The target is a protein containing a 4'-phosphopantetheinyl transferase domain. Its binding site is built mostly from beta strands, which offer backbone hydrogen bonds and a largely nonpolar surface bordered by charged residues. The binder is a 66-residue minibinder whose second and third strands pair with either side of one target strand.

Target sequence: MTHCPGLRAAAVASSSAFGGIGIDAEPHEVLPPEAVELILLPAEQQAVAQLEAEDPSIAWHKLIFSAKESVFKTWFPLARKWLDFLECEITIDQQARTFSAHLLRTDTLHQGVDLSQITGTWMAEGPVGQGLLATAITVRSN

Starting binder sequence: MKNQVFEFKEGDVTIYLLIFVDKNADKIEELIKLSDKEAIEELQKLHGITIEGAEDLEVIGYFEEN

Structure prediction before any mutation:
């Protein structure tokens, strides 16, 4: 039971036939610099530099963190195994407001769902310092 | 801050993420006790929205972030 003010949410959808789902919401704030190397792969850090040059109003490091949280939330109920941040590579499509996740593992088939390549969507409110970031993944069941 | 709604579209599935901040956070504990239809009706009222096809929606999760 929580006594502190915080962010709470309800997710509703038209289908309960998901093989997996993962959702994350975060304050739209800069990811602490000391966390970057713990969360982002070198290729992701390079991609963020380009994204920041194109739109500095979005906290891209934090968005990658949120995407990886959504990946873990999708992964863990199916695989029941730990997944490290650095075992997941996020690629952001800025215009489509989508992302893909490539799992740097070989054991990615769980409960009939192949988790090696996952796609999701993202949203960001306002410029950094205002509002929320959110990411969502759905995977289909067979 | 304020209550917000995010829509995520994945093909033919839409996920509505209905977010409560600070002063409305206690509402989740009340919603958990309701049927999905009742909860979705209340969520629409609390967020001041009308979701097309709401009768076909289900609650797929309640979330807490700090």
């Amino acid at each position: 039971m929580t006594h502190c003010p915080g962010l709470r949410a309800a997710a509703v959808a038209s289908s309960s036939a998901f093989g997996g789902i993962g959702i994350d919401a975060e304050p739209h704030e800069v990811l602490p610099p000391e966390a970057v190397e713990l969360i982002l792969l070198p290729a992701e850090q390079q991609a963020v530099a380009q994204l920041e040059a194109e739109d500095p109003s979005i906290a891209w490091h934090k968005l990658i963190f949120s995407a990886k949280e959504s990946v873990f939330k999708t992964w863990f109920p199916l695989a029941r195994k730990w997944l490290d941040f650095l075992e997941c590579e996020i690629t952001i499509d800025q215009q489509a407001r989508t992302f893909s996740a490539h799992l740097l593992r070989t054991d990615t088939l769980h409960q009939g769902v192949d988790l090696s390549q996952i796609t999701g969507t993202w949203m960001a409110e306002g410029p950094v310092g205002q509002g929320l970031l959110a990411t969502a993944i759905t995977v289909r069941s067979n | 801050m304020k209550n917000q709604v995010f829509e995520f579209k994945e093909g033919d599935v839409t996920i509505y993420l209905l977010i409560f901040v600070d002063k409305n956070a206690d509402k989740i504990e009340e919603l958990i006790k309701l049927s999905d239809k009742e909860a979705i009706e209340e969520l629409q009222k609390l967020h001041g929205i009308t979701i097309e096809g709401a009768e076909d929606l289900e609650v797929i999760g309640y979330f807490e972030e700090n």

Every structure and binding outcome here comes from computation, with nothing measured in the laboratory. Each design mutates the working design, meaning the best binder so far, and is compared with it.

Q: What happens when Glu65, in the third strand, is mutated to Val?

A: Predicted affinity rises sharply, and this becomes the working design. Glu65 forms a salt bridge with target Lys73 but sits near the negative charge of target Asp24. Valine keeps the backbone hydrogen bond and packing with target Leu7 and adds contact with target Arg8, Ala25 and Glu26. Less repulsion and better packing probably outweigh the lost salt bridge.

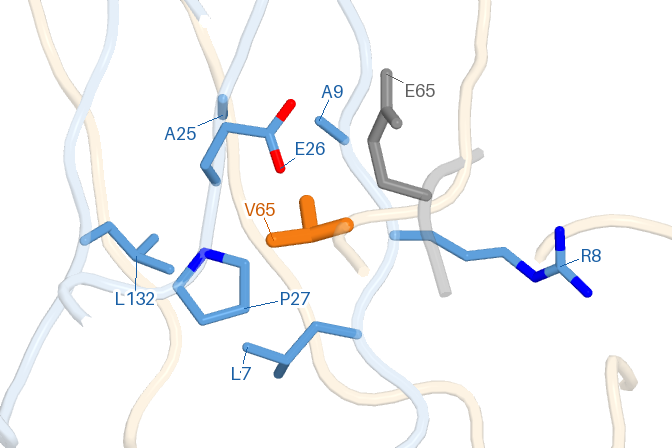
Glu65 (gray) to Val (orange), with target residues including Leu7, Arg8, Ala25 and Glu26 in blue. The close-ups each come from a single predicted structure, whose polar contacts are dashed; the description keeps to bonds found in a majority of the models.

Q: How does Ile60 to Val, in the same strand, fare?

A: Predicted affinity is about the same, so Ile60 stays. Valine, one carbon smaller, loses target Val12 but still touches target Ala11, Ala13 and Ile21, which seems sufficient.

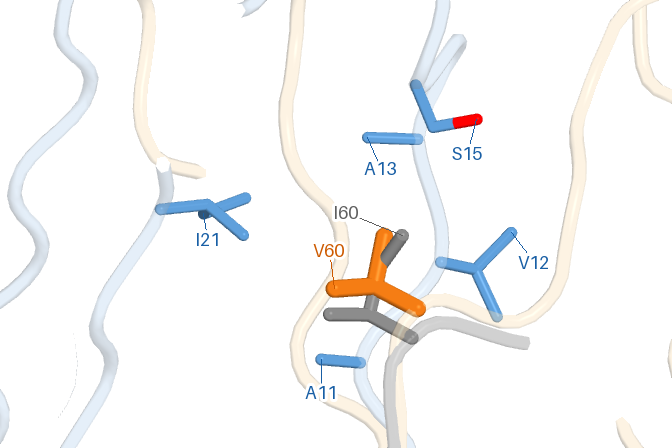
Ile60 to Val beside target Ala11, Val12, Ala13 and Ile21.

Q: What about Ile60 to Leu together with Tyr62 to Leu?

A: This design is predicted to bind more weakly. Both leucines keep their predecessors' contacts, with position 62 still against target Ala10, while binder Ile15, Leu17 and Leu18 lose some packing. Leucine favors strands less than either original residue, which may matter, but neither mutation can be singled out.

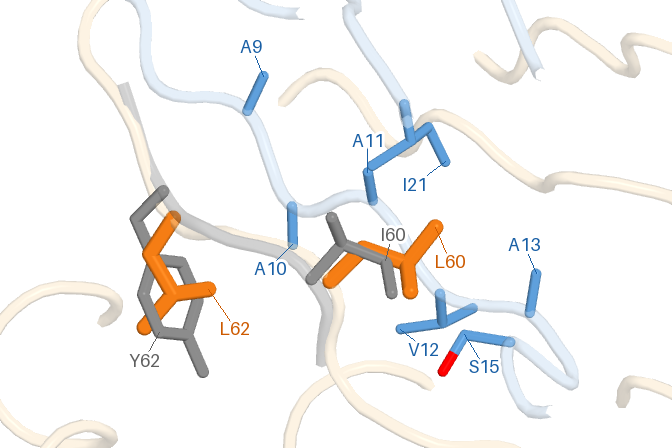
Ile60 to Leu and Tyr62 to Leu, with target Ala10, Ala11, Ala13 and Ile21.

Q: What follows from Asp56 to Glu, in a loop, plus Phe63 to Ile, in the third strand?

A: Predicted affinity hardly moves, and neither is kept. Either acid at position 56 only grazes target Ser14. Ile63 retains target Ala9 and Ile23 but lacks the ring's reach to target Asp24 and Ala25, suggesting those outer contacts are dispensable here.

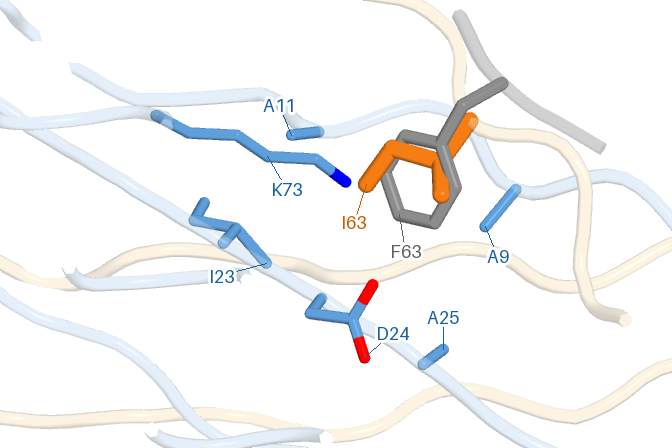
Phe63 to Ile near target Ala9, Ile23, Asp24 and Ala25.

Q: What does Glu7 to Val do in the first strand?

A: The design is predicted to bind more tightly, and Val7 is carried forward. Both side chains merely brush target Met123, so direct contact does not explain the gain. Valine branches at its beta carbon and suits strands, so it may steady binder Phe6 and Phe8, which lie against the target.

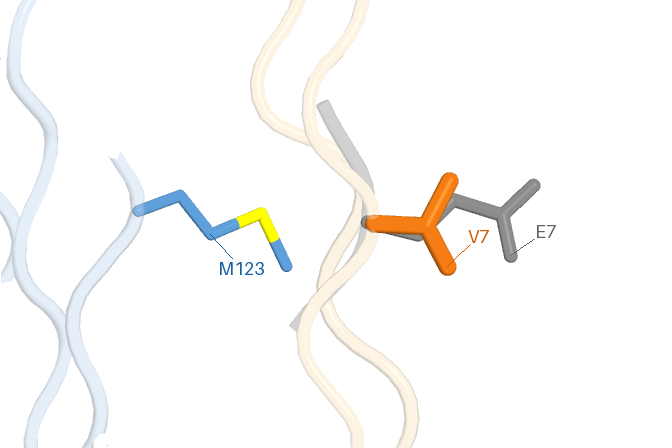
Glu7 to Val beside target Met123.

Q: How does the first helix take Ile28 to Val?

A: Predicted affinity falls steeply. Both residues touch target Arg8, so the size of the loss has no obvious source there. The extra carbon may help seat the helix within the binder.

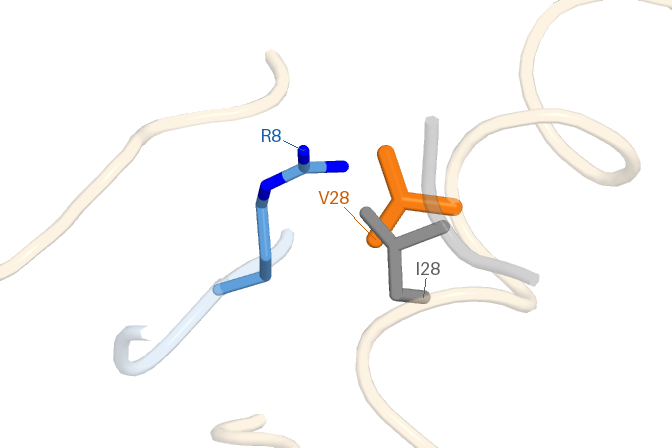
Ile28 to Val next to target Arg8.

Q: What comes of pairing Leu57 to Ile, in the third strand, with Asn66 to Phe, at the chain's end?

A: The pair is expected to hurt considerably. Ile57 keeps target Val12, Ala13 and Ser14, and Phe66 rests on target Leu7 and Pro27, whereas asparagine made only marginal contact. Meanwhile, binder Ile40 loses target Val12 and binder Val65 loses target Glu26. Either mutation could be responsible.

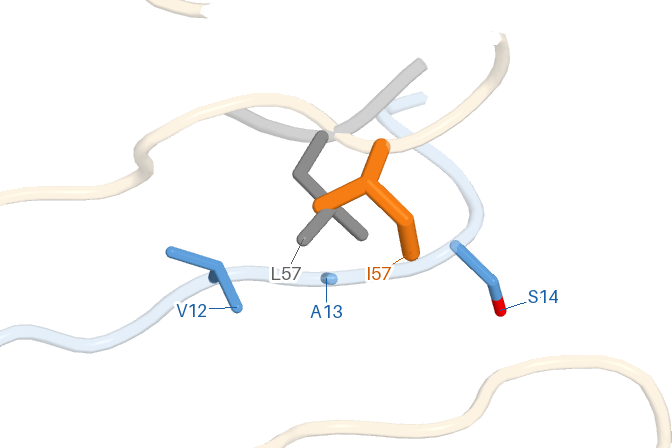
Leu57 to Ile with target Val12, Ala13 and Ser14.

Q: What is the effect of Tyr16 to Phe, in the second strand?

A: Predicted affinity decreases greatly. The backbone hydrogen bond to target Val12 survives, but packing against that residue disappears. Only a hydroxyl has been removed, so that group may help position the ring or suit its surroundings.

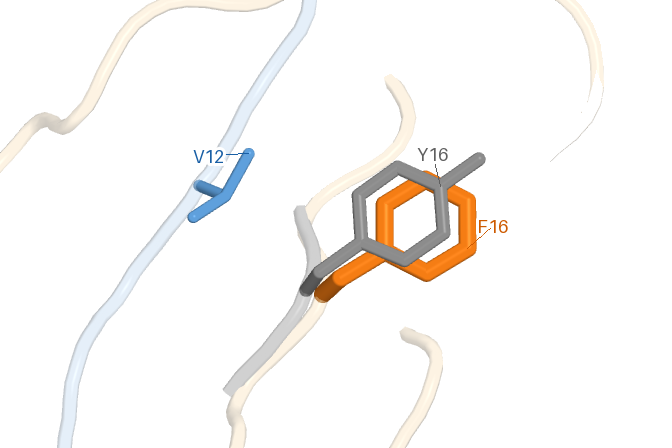
Tyr16 to Phe beside target Val12.

Q: How do Val7 to Leu and, in the second strand, Val13 to Leu perform together?

A: This design is predicted to bind much more weakly. Position 7 still scarcely meets target Met123. Leu13 keeps target Phe18 and adds target Ser15 and Thr138, but binder Asp12 loses its salt bridge to target Arg140. That loss, or the removal of beta branching from either strand, may outweigh the added contact.

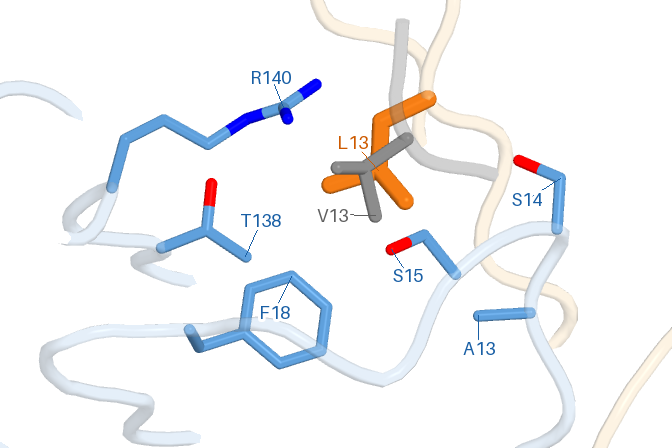
Val13 to Leu among target Ser15, Phe18, Thr138 and Arg140.

Q: What happens with Leu57 to Phe and Glu58 to Ile, neighbors in the third strand?

A: Predicted affinity increases, and both join the working design. Phe57 covers target Val12, Ala13 and Ser14 as leucine did, and Ile58 preserves the backbone hydrogen bond to target Ala13. Nearby, binder Ile60 gains target Ile23. A broader ring or a more strand-favoring neighbor could be the cause, but their effects are not separated.

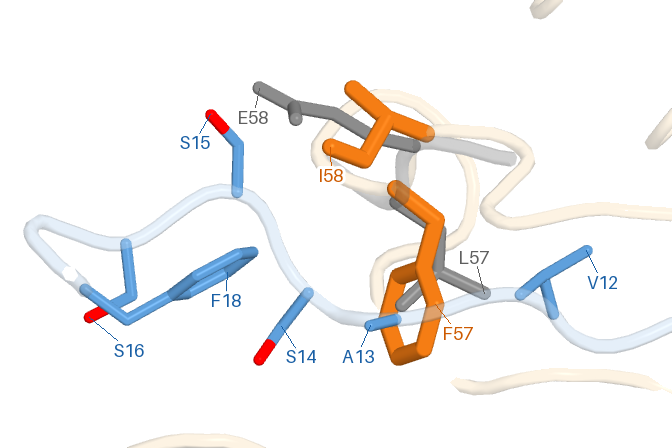
Leu57 to Phe and Glu58 to Ile along target Val12, Ala13 and Ser14.

Q: And Leu18 to Phe, in the second strand?

A: Predicted affinity falls a long way. Either residue makes a backbone hydrogen bond with target Ala10, and the ring adds no packing of its own on the target. Binder Phe63 and Val65 lose some contact, perhaps because the extra bulk disturbs the fold.

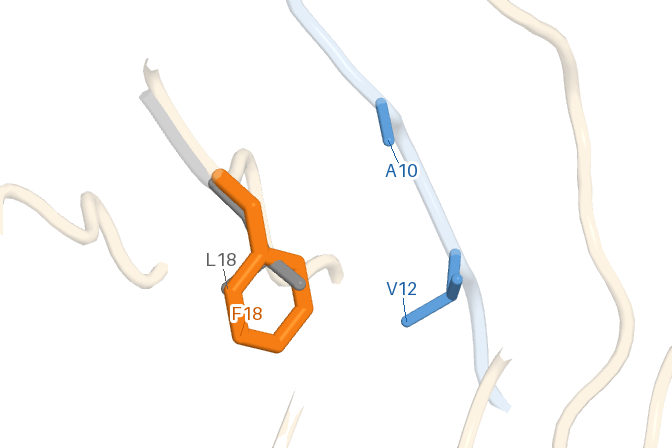
Leu18 to Phe near target Ala10 and Val12.

Q: What does Ile15 to Val do in that strand?

A: Predicted binding is essentially unchanged, and Ile15 remains. Valine holds on to target Ile23 but no longer reaches target Ile21, so this nonpolar patch appears to tolerate a slightly shorter side chain.

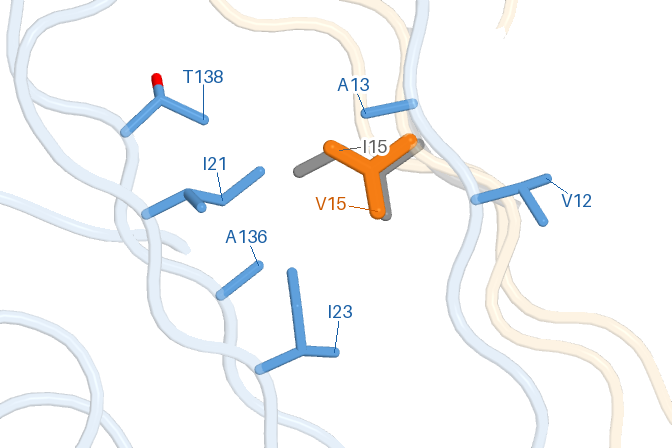
Ile15 to Val with target residues including Ile21 and Ile23.

Q: How does Tyr16 to Phe behave with Phe57 and Ile58 in place?

A: It is again expected to hurt, though less severely. This time phenylalanine gains packing on target Val12 that tyrosine lacks, with the backbone hydrogen bond intact. Val12 packing therefore cannot explain both results, and the hydroxyl may have a role these contacts do not reveal.

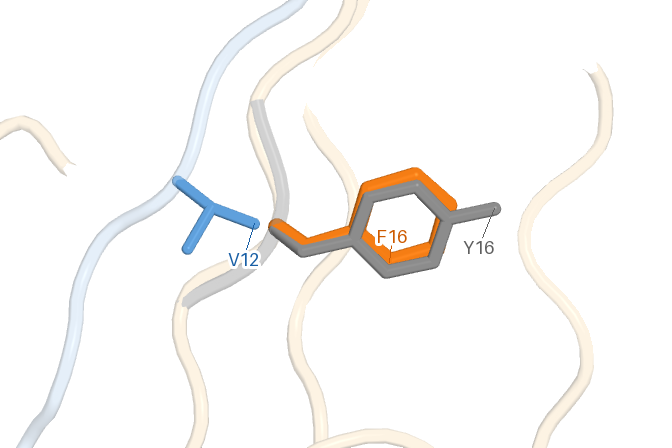
Tyr16 to Phe, shown with target Val12.

Q: What results from Glu64 to Asp, in the third strand?

A: Predicted affinity holds level, so Glu64 stays. Aspartate keeps the contact with target Arg8 and adds a salt bridge to it. Surface ion pairs compete with water, which may be why this one brings no clear benefit.

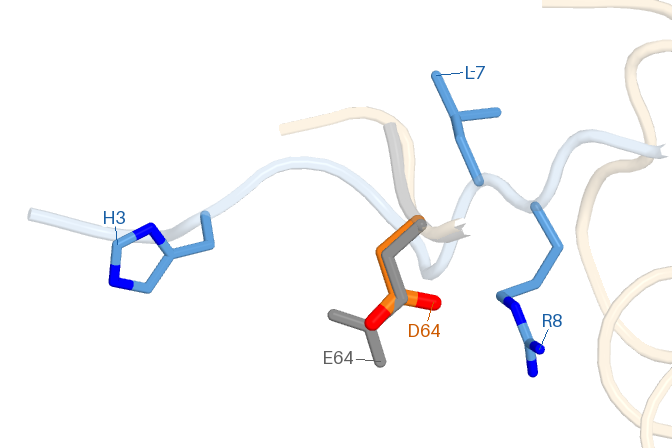
Glu64 to Asp near target His3, Leu7 and Arg8.

Q: What about Val7 to Ile combined with Ile15 to Leu?

A: The design is predicted to bind far more weakly. Ile7, like valine, only skims target Met123. Leu15 keeps target Ile21 and Ile23 and adds target Ala13, but binder Glu10 loses its hydrogen bond to target Thr121 and its contact with target Thr138. The altered shapes may shift the first two strands, though neither mutation is tested alone.

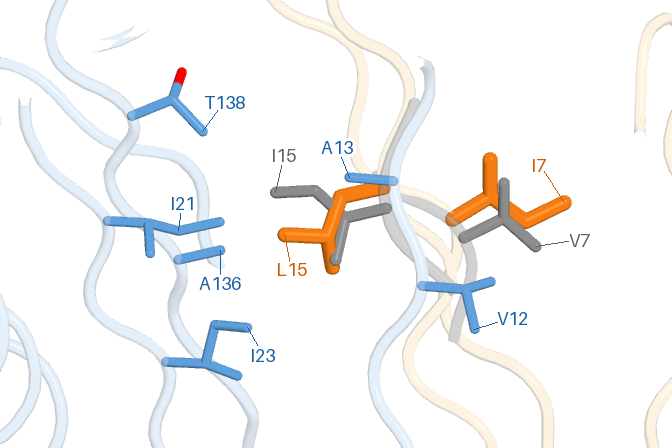
Ile15 to Leu and Val7 to Ile, with target Ala13, Ile21, Ile23 and Thr138.

Q: How does Ile51 to Met, in a loop, turn out?

A: Predicted affinity decreases. Methionine settles against target Val12, which isoleucine hardly reaches, while binder Leu17 loses target Ala11. The more flexible side chain may cost more to hold in place than its new contact returns.

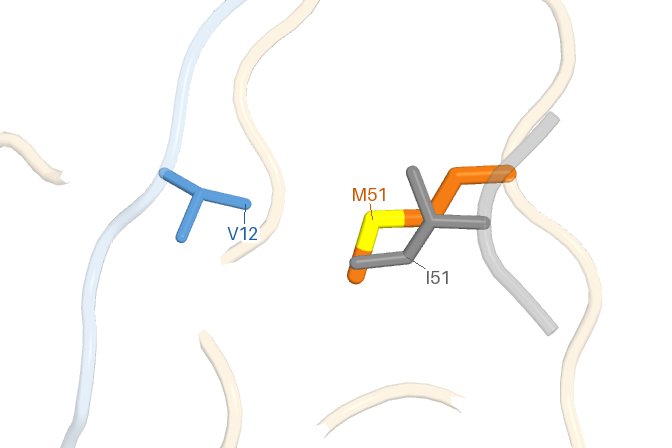
Ile51 to Met beside target Val12.

Q: What does Ile58 to Val change?

A: Predicted affinity stays much the same, and Ile58 is retained. Both residues bond to target Ala13 through the backbone, and binder Asp56 gains a hydrogen bond to target Ser15. Either beta-branched residue seems to support the strand.

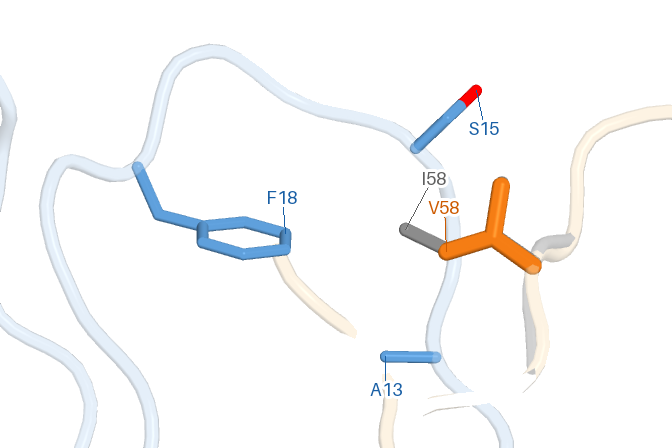
Ile58 to Val near target Ala13, Ser15 and Phe18.

The best design overall carries Glu7 to Val, Leu57 to Phe, Glu58 to Ile and Glu65 to Val. It is predicted to bind far more tightly than the start, and its interface is modelled with confidence.

Final binder sequence: MKNQVFVFKEGDVTIYLLIFVDKNADKIEELIKLSDKEAIEELQKLHGITIEGAEDFIVIGYFEVN

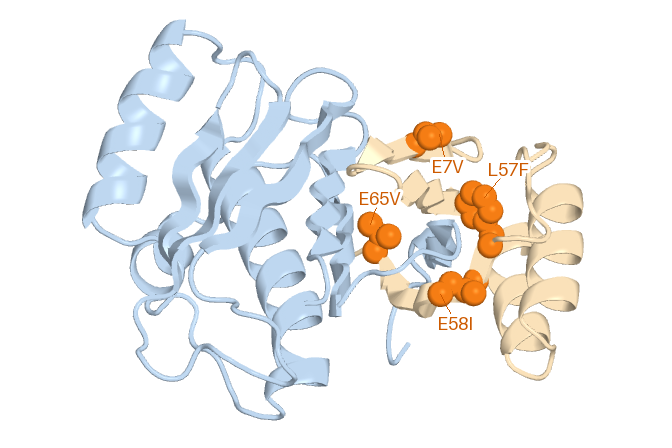
The whole final complex, with the target pale blue, the binder pale orange and side chains that differ from the start as orange spheres.

The predictions favor a binder that flanks the target strand from Leu7 to Ser14 with backbone hydrogen bonds, using binder positions 14, 16, 18 and 20 on one side and 58, 60, 61, 63 and 65 on the other. Around this pairing, binder Phe6 and Phe8 cover target Met123 and Ala134, and binder Ile15, Leu17 and Ile60 gather around target Ile23. Binder Asp12 and Glu29 form salt bridges with target Arg140 and Arg8, respectively.

On the binder, the clearest predicted gain comes from a small nonpolar residue replacing the acid at position 65, near target Asp24. The models also favor valine at 7, isoleucine or valine at 15 and 60, and Phe57 paired with isoleucine or valine at 58. They prefer keeping the hydroxyl of Tyr16 and the aliphatic shapes of Leu18, Ile28 and Ile51. Extra bulk and leucine-for-isoleucine or leucine-for-valine swaps deserve caution: every design containing such a swap is predicted to bind more weakly, although each carries a second mutation, and an added contact alone does not reliably raise predicted affinity.